Client: A histidine sits amid a mostly greasy helical face on this target, the NAD-binding subunit of the Trk potassium transport system from Streptomyces echinatus. The target sequence is: MSAPYLIGNAASEQVLRRAGITYARGLVCAVDSDAENVYITLIAHSLNPSLAIVSRASEAASAERLTHAGASSVVSPYITSGRRMALLAVRPHVVDFLEFTRAGSSDVRIEEIRFDADSRLVGRPLRQACGGALPLLIRRADGALEPNPDPETAVQAGDTMIVFGDPGALRPIEDD

The starting nanobody, numbered sequentially rather than by an antibody scheme, is: EVQLVESGGGLVQAGGSLRLSCVASGIDVESSFMAWYRQPPGNERDWVATILEDIIIYADSVKGRFTVSRDNAKNTLYLQMNSLEPEDTATYYCWDFQNKIWGQGTLVTVSS

Computed backbone of the complex, before any changes:
């Protein structure tokens, strides 16, 4: 794993500091208690304001509090499960596809790729930049989202792209 | 325009007490996400305490000795510092997380 992330039941400043929170890029707060996840998020954000924090919430009210406490993203297993069950009732094959693309389930993946100013692919149209991979979405540097982007659209510095493909199609983009 | 003004610093003997004030304008302290930080001489700023709504958290080095409170009528955040030690000597800053605004700081010197 190339990105530094911290995972654990870190309920104290001392534990977080010993784990290297001040230099970490990300933290996952995934304990069962919403109150404890809020507490961990607050300490972590106070120690490292630049930290990307993903927190778990059981309730919608807790999700809002975690966002206010500095969480970059909040995951709700119960809300996610309810949405998945509703989607299965209406769109069962979409759910099958999403499960098919999970790591360890198949060779094909959906991946996130960030393009820096030094990327060889910046300035190229998507049809050349992606090759055999399918671009699903581009997030521009200013936050604009372009789903199902035009193949002639140029990759720009600061773009984040969501792509679908097998390892052979994805590796050239990931190695850029 | 958001402004934070700290006051209440000074020279105090070890074991003594001080109360610092952070008067805010442009935001409501009652609903704000705020913190106290301190910068010891020759060192980087270090976290002291954070308040969000009804949740207050403290750095381990000050827990049990320092207390954060609010006076909503005066729009002021307080830091009550008891049992002061020479290691508490620093310039103390108030911080607003949403607007990313610092106050100018107030110097606390704890002598032995």

Consultant: All structures and outcomes here come from computed assessments of the interface, with no experiment behind them. Each step is compared with the reference, the best design so far.

Client: What does p.Phe97Leu do in the nanobody's CDR3?

Consultant: It is far inferior by the score. Phe97 rests against target His45, whereas the leucine variant has no reliable predicted pose. Losing a flat ring beside the histidine may matter in this setting.

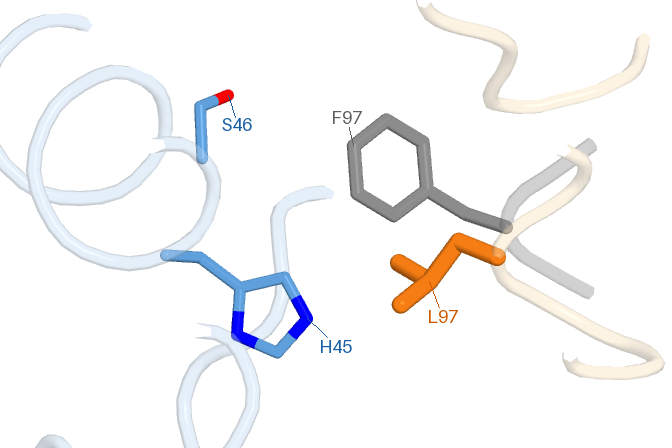
Binder change p.Phe97Leu near target His45 and Ser46, with the old side chain gray, the new one orange and target residues blue. These views use one predicted model apiece and draw its polar contacts as dashes; the discussion ignores those that don't recur across predictions.

Client: And p.Ile57Met, in CDR2?

Consultant: The score rates it inferior. Ile57 lies against target Tyr39, Leu42 and Ile43, and with methionine the binder cannot be placed confidently. That hydrophobic patch may prefer a branched side chain to a flexible one.

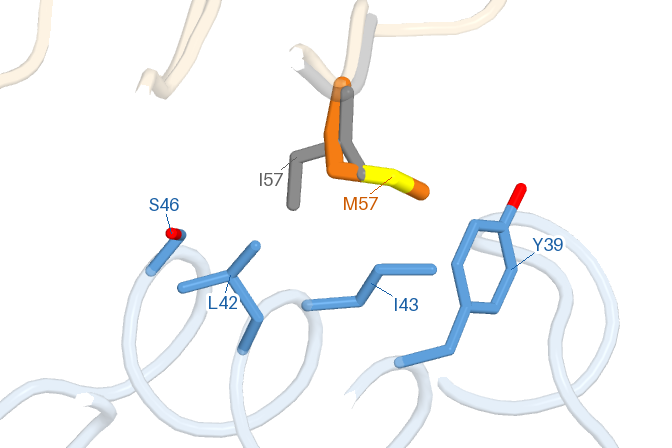
The p.Ile57Met change beside target Tyr39, Leu42 and Ile43.

Client: How about p.Phe33Ala, in CDR1?

Consultant: It is superior by the score and becomes the reference. Phe33 covers target Leu42, His45 and Ala69, while alanine only grazes His68. Binder Ile55 loses touch with target Arg65, but Trp95 now reaches target Pro49 and Phe97 reaches Ala69. Removing bulk probably lets CDR3 settle closer.

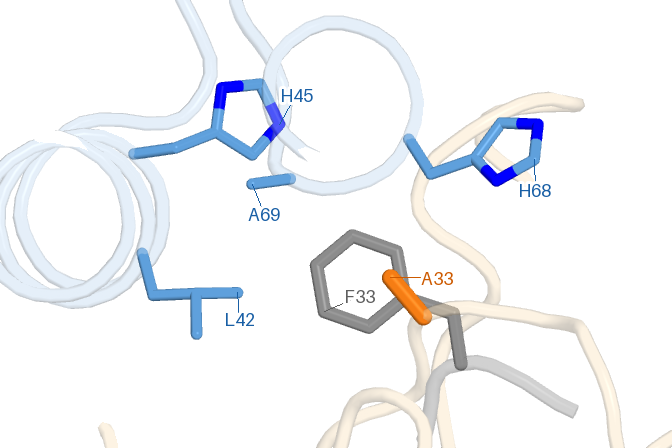
The p.Phe33Ala change with target Leu42, His45, His68 and Ala69.

Client: What about p.Ile55Leu, in CDR2?

Consultant: The score is level, so Ile55 stays. Both isomers meet target Tyr39 and Leu42, and losing the contact between binder Trp95 and target Pro49 has no evident cost.

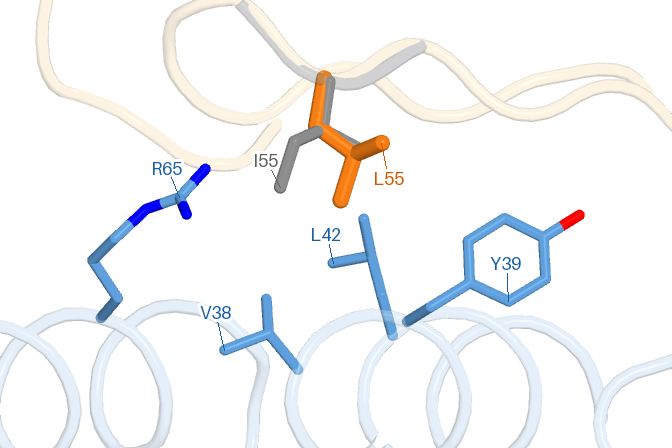
The p.Ile55Leu change beside target Tyr39 and Leu42.

Client: Suppose the side chain goes altogether, with p.Phe97Gly?

Consultant: It ties by the score and is not kept. Phe97 touches target His45 and Ala69, while glycine merely brushes His45. The ring is therefore dispensable here. Leucine's earlier result came with binder Phe33 present, and the contacts do not explain the difference.

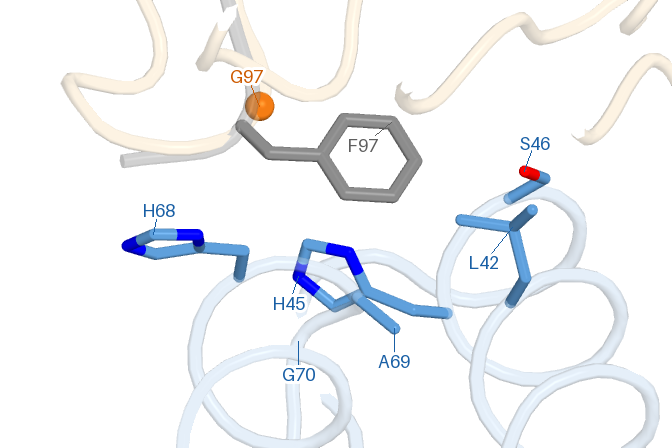
The p.Phe97Gly change near target His45 and Ala69.

Client: What comes of p.Thr50Val/p.Ile55Leu, both in CDR2?

Consultant: That pair is far inferior by the score, and no dependable pose emerges. Since Leu55 alone is neutral, suspicion falls on Val50. It matches threonine in shape but lacks the hydroxyl that hydrogen-bonds to target Ser46.

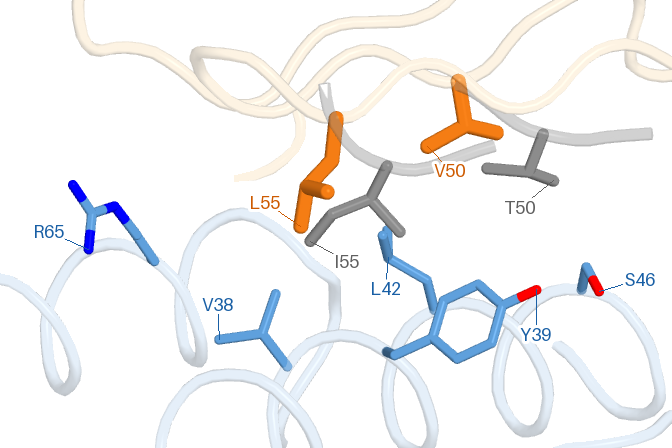
The p.Thr50Val/p.Ile55Leu changes with target Tyr39, Leu42 and Ser46.

Client: And p.Leu52Phe/p.Phe97His, spanning CDR2 and CDR3?

Consultant: By the score it is superior, and both carry forward. Phe52 keeps leucine's contacts with target Leu42, His68 and Ala69 and adds Val38 and Arg65. His97 still meets His45 and Ala69, adds Leu42, and hydrogen-bonds to the Ala69 backbone, which phenylalanine's ring cannot do. Binder Trp95 also gains a hydrogen bond to target His45. Either change could be responsible.

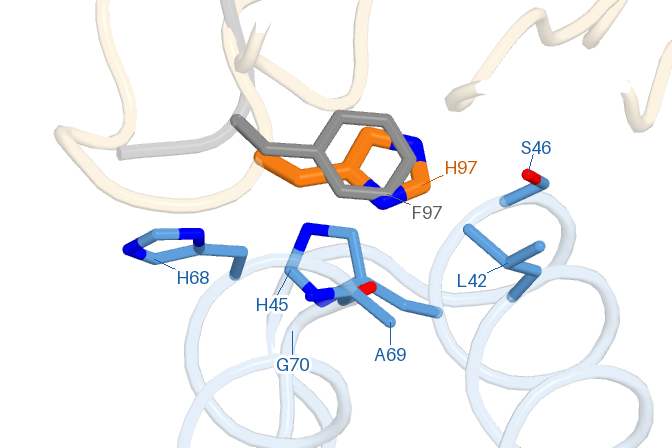
The p.Phe97His change among target Leu42, His45 and Ala69.

Client: What does a larger ring do, p.Phe52Trp?

Consultant: The result is far inferior by the score. Tryptophan retains target Leu42 and His68 but loses Val38, Arg65 and Ala69, and binder Trp95 parts from target His45. A salt bridge from binder Asp46 to target Arg17 does not compensate. The double ring seems too big for this spot.

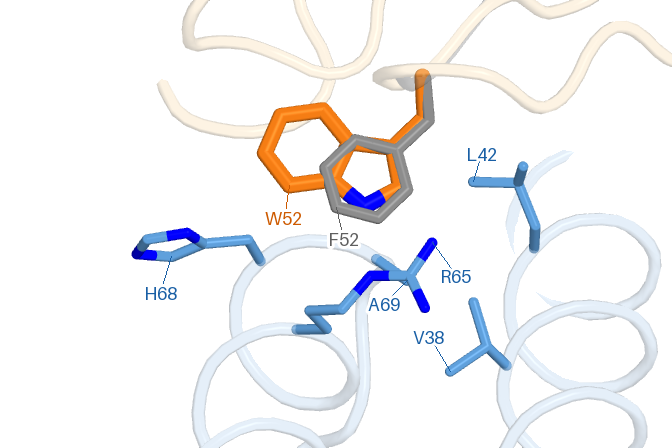
The p.Phe52Trp change with target Val38, Leu42, Arg65, His68 and Ala69.

Client: How does p.Thr50Ile/p.Phe52Leu fare?

Consultant: The score marks it far inferior, and the binder's placement becomes uncertain. Position 50 again loses its hydroxyl for target Ser46, and position 52 loses its ring. Earlier references tolerate Leu52, which points toward Ile50 without isolating it.

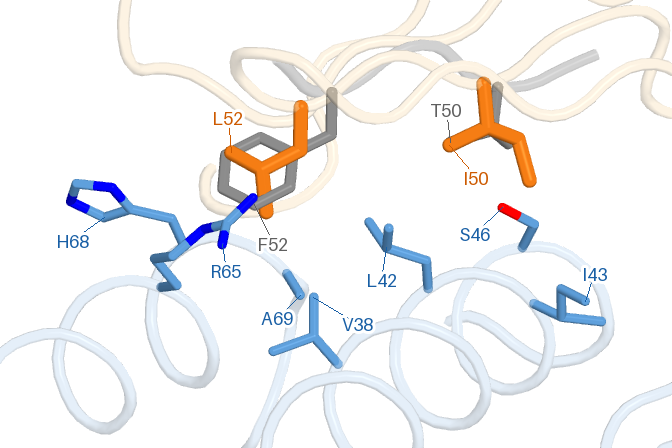
The p.Thr50Ile/p.Phe52Leu changes near target Leu42, Ser46 and His68.

Client: And p.Ile55Pro?

Consultant: It proves far inferior by the score. Isoleucine touches target Tyr39 and Leu42, proline only Tyr39. The hydrogen bond to target His45 also passes from binder Trp95 to His97. Proline may distort CDR2, since it constrains the backbone and lacks an amide hydrogen.

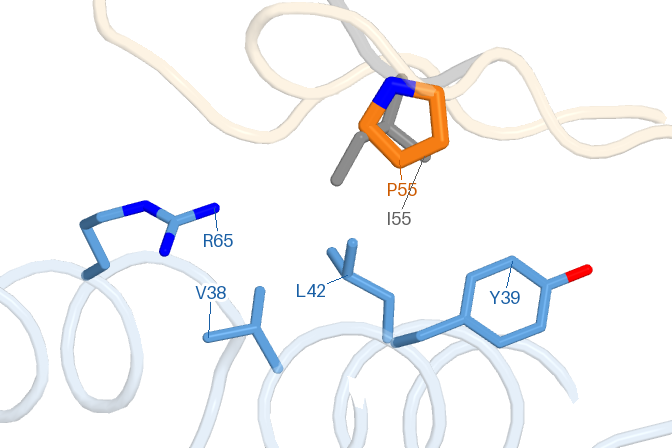
The p.Ile55Pro change beside target Tyr39 and Leu42.

Client: What happens with p.Lys100Ala, in CDR3?

Consultant: The score hardly moves, so the reference stands. Lysine only skims target His45 and Pro49, and alanine makes no lasting contact, so there is apparently little to lose.

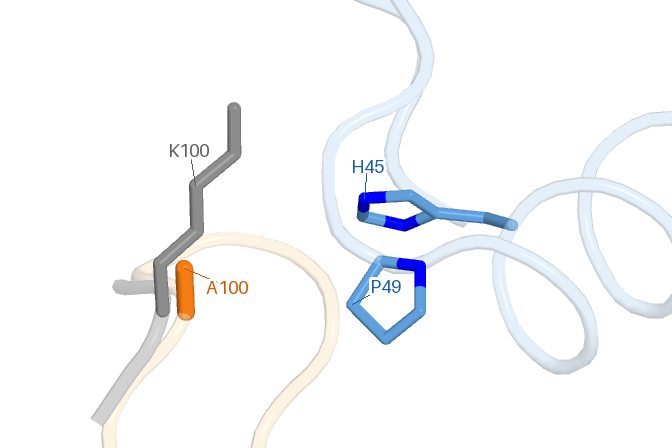
The p.Lys100Ala change near target His45 and Pro49.

Client: What about p.Ile55Trp/p.Ala59Thr/p.Lys100Arg?

Consultant: Together they are superior by the score, and all enter the reference. Trp55 keeps target Tyr39 and trades Leu42 for Val38. In CDR2, Thr59 hydrogen-bonds to target Glu13, which alanine scarcely reaches, though binder Asp60 loses its backbone bond there. Arg100 lies along target His45 and hydrogen-bonds to it, to Ser72 and to the backbones of Leu51 and Gly70. Arginine's broad, donor-rich tip plausibly suits that loop region, but credit belongs to the trio.

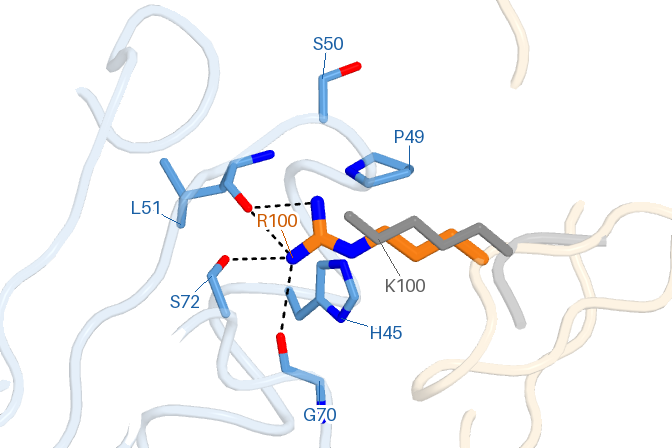
The p.Lys100Arg change with target His45, Leu51, Gly70 and Ser72.

Client: And p.Ser31Pro/p.Ala33Asn, in CDR1?

Consultant: Far inferior, by the score. Pro31 loses serine's faint contact with target His68. Asn33, replacing a lightly touching alanine, hydrogen-bonds to the His68 backbone, yet binder Tyr37 loses its packing against target Ser46 and Pro49, and Thr50 leaves Leu42. Added bulk or a stiffened loop may shift the binder.

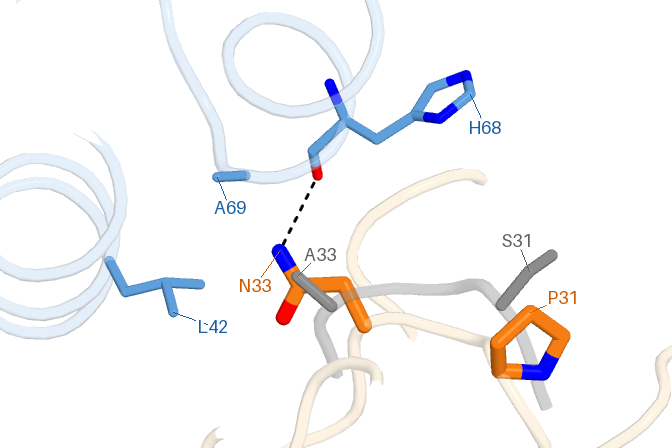
The p.Ser31Pro/p.Ala33Asn changes near target Leu42, His68 and Ala69.

Client: What does p.Glu53Trp/p.Arg100Glu do?

Consultant: It comes out far inferior by the score, with no trustworthy pose. Trp53 cannot form the salt bridge that CDR2's Glu53 makes with target Arg65. Glu100 would put negative charge near backbone carbonyls that probably accept arginine's hydrogen bonds. Either or both could do the damage.

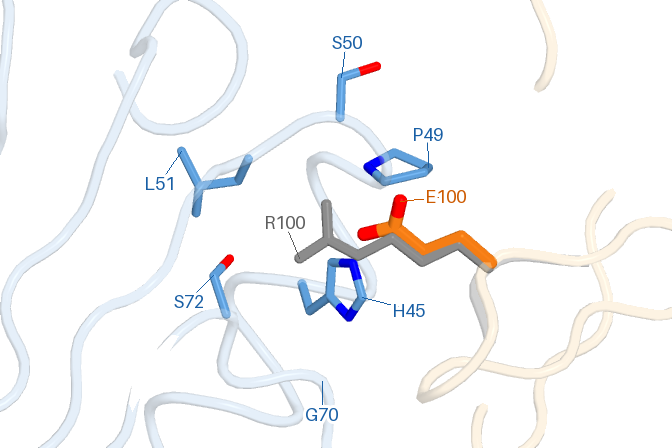
The p.Arg100Glu change, laid onto the earlier design's pose, near target His45, Leu51, Gly70 and Ser72.

Client: And p.Met34Leu/p.Ile56Glu/p.Thr59Ala?

Consultant: The score is essentially unchanged, and none is kept. Binder positions 34 and 56 make no sustained target contact before or after. Ala59 gives up the hydrogen bond to target Glu13, while binder Asp60 regains its backbone bond there, so Thr59 looks dispensable.

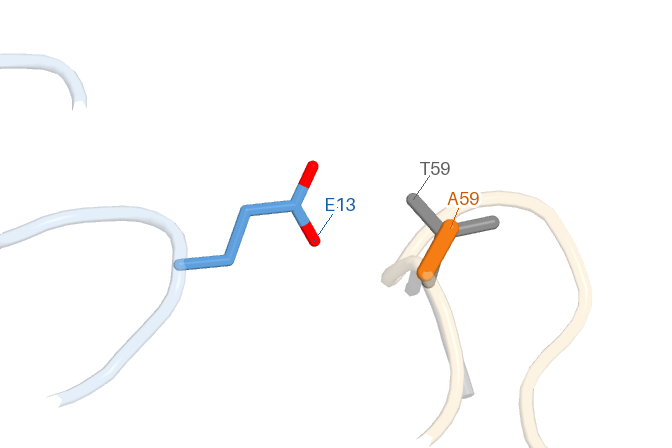
The p.Thr59Ala change beside target Glu13.

Client: Which design is best overall?

Consultant: The one carrying p.Phe33Ala/p.Leu52Phe/p.Ile55Trp/p.Ala59Thr/p.Phe97His/p.Lys100Arg. It is far superior to the start by the score, though its predicted interface is only moderately confident. Its sequence is: EVQLVESGGGLVQAGGSLRLSCVASGIDVESSAMAWYRQPPGNERDWVATIFEDWIIYTDSVKGRFTVSRDNAKNTLYLQMNSLEPEDTATYYCWDHQNRIWGQGTLVTVSS

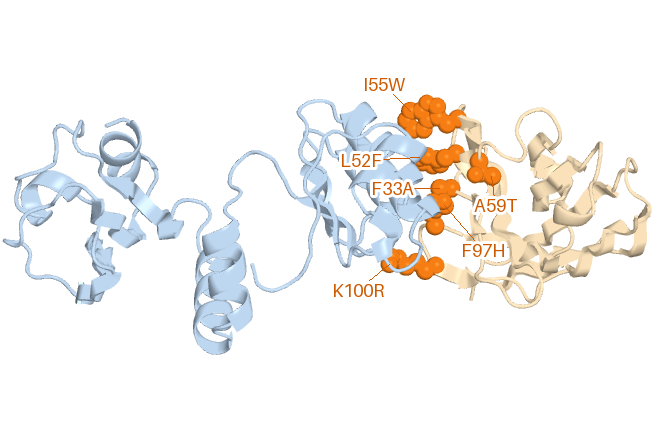
The whole final complex, target pale blue and binder pale orange, with side chains that differ from the start as orange spheres.

Client: So what does this target want from a binder?

Consultant: The predictions favor hydrophobic cover over target Val38, Tyr39 and Leu42, supplied by binder Phe52, Trp55 and Ile57, with a small residue at 33. Around target His45 and the neighboring loops, they favor side chains that both pack and hydrogen-bond, such as binder His97 and Arg100, although these gains appear only in combinations. They also favor keeping binder Thr50 for target Ser46 and, less certainly, Glu53 for Arg65. Framework Tyr37 and Trp47 complete the contact around target Ser46.

The binder changes they disfavor are tryptophan at 52, proline at 55, methionine at 57 and, with Phe33 present, leucine at 97. Combinations that remove the hydroxyl at 50, pair Pro31 with Asn33, or replace both charges at 53 and 100 are also best avoided.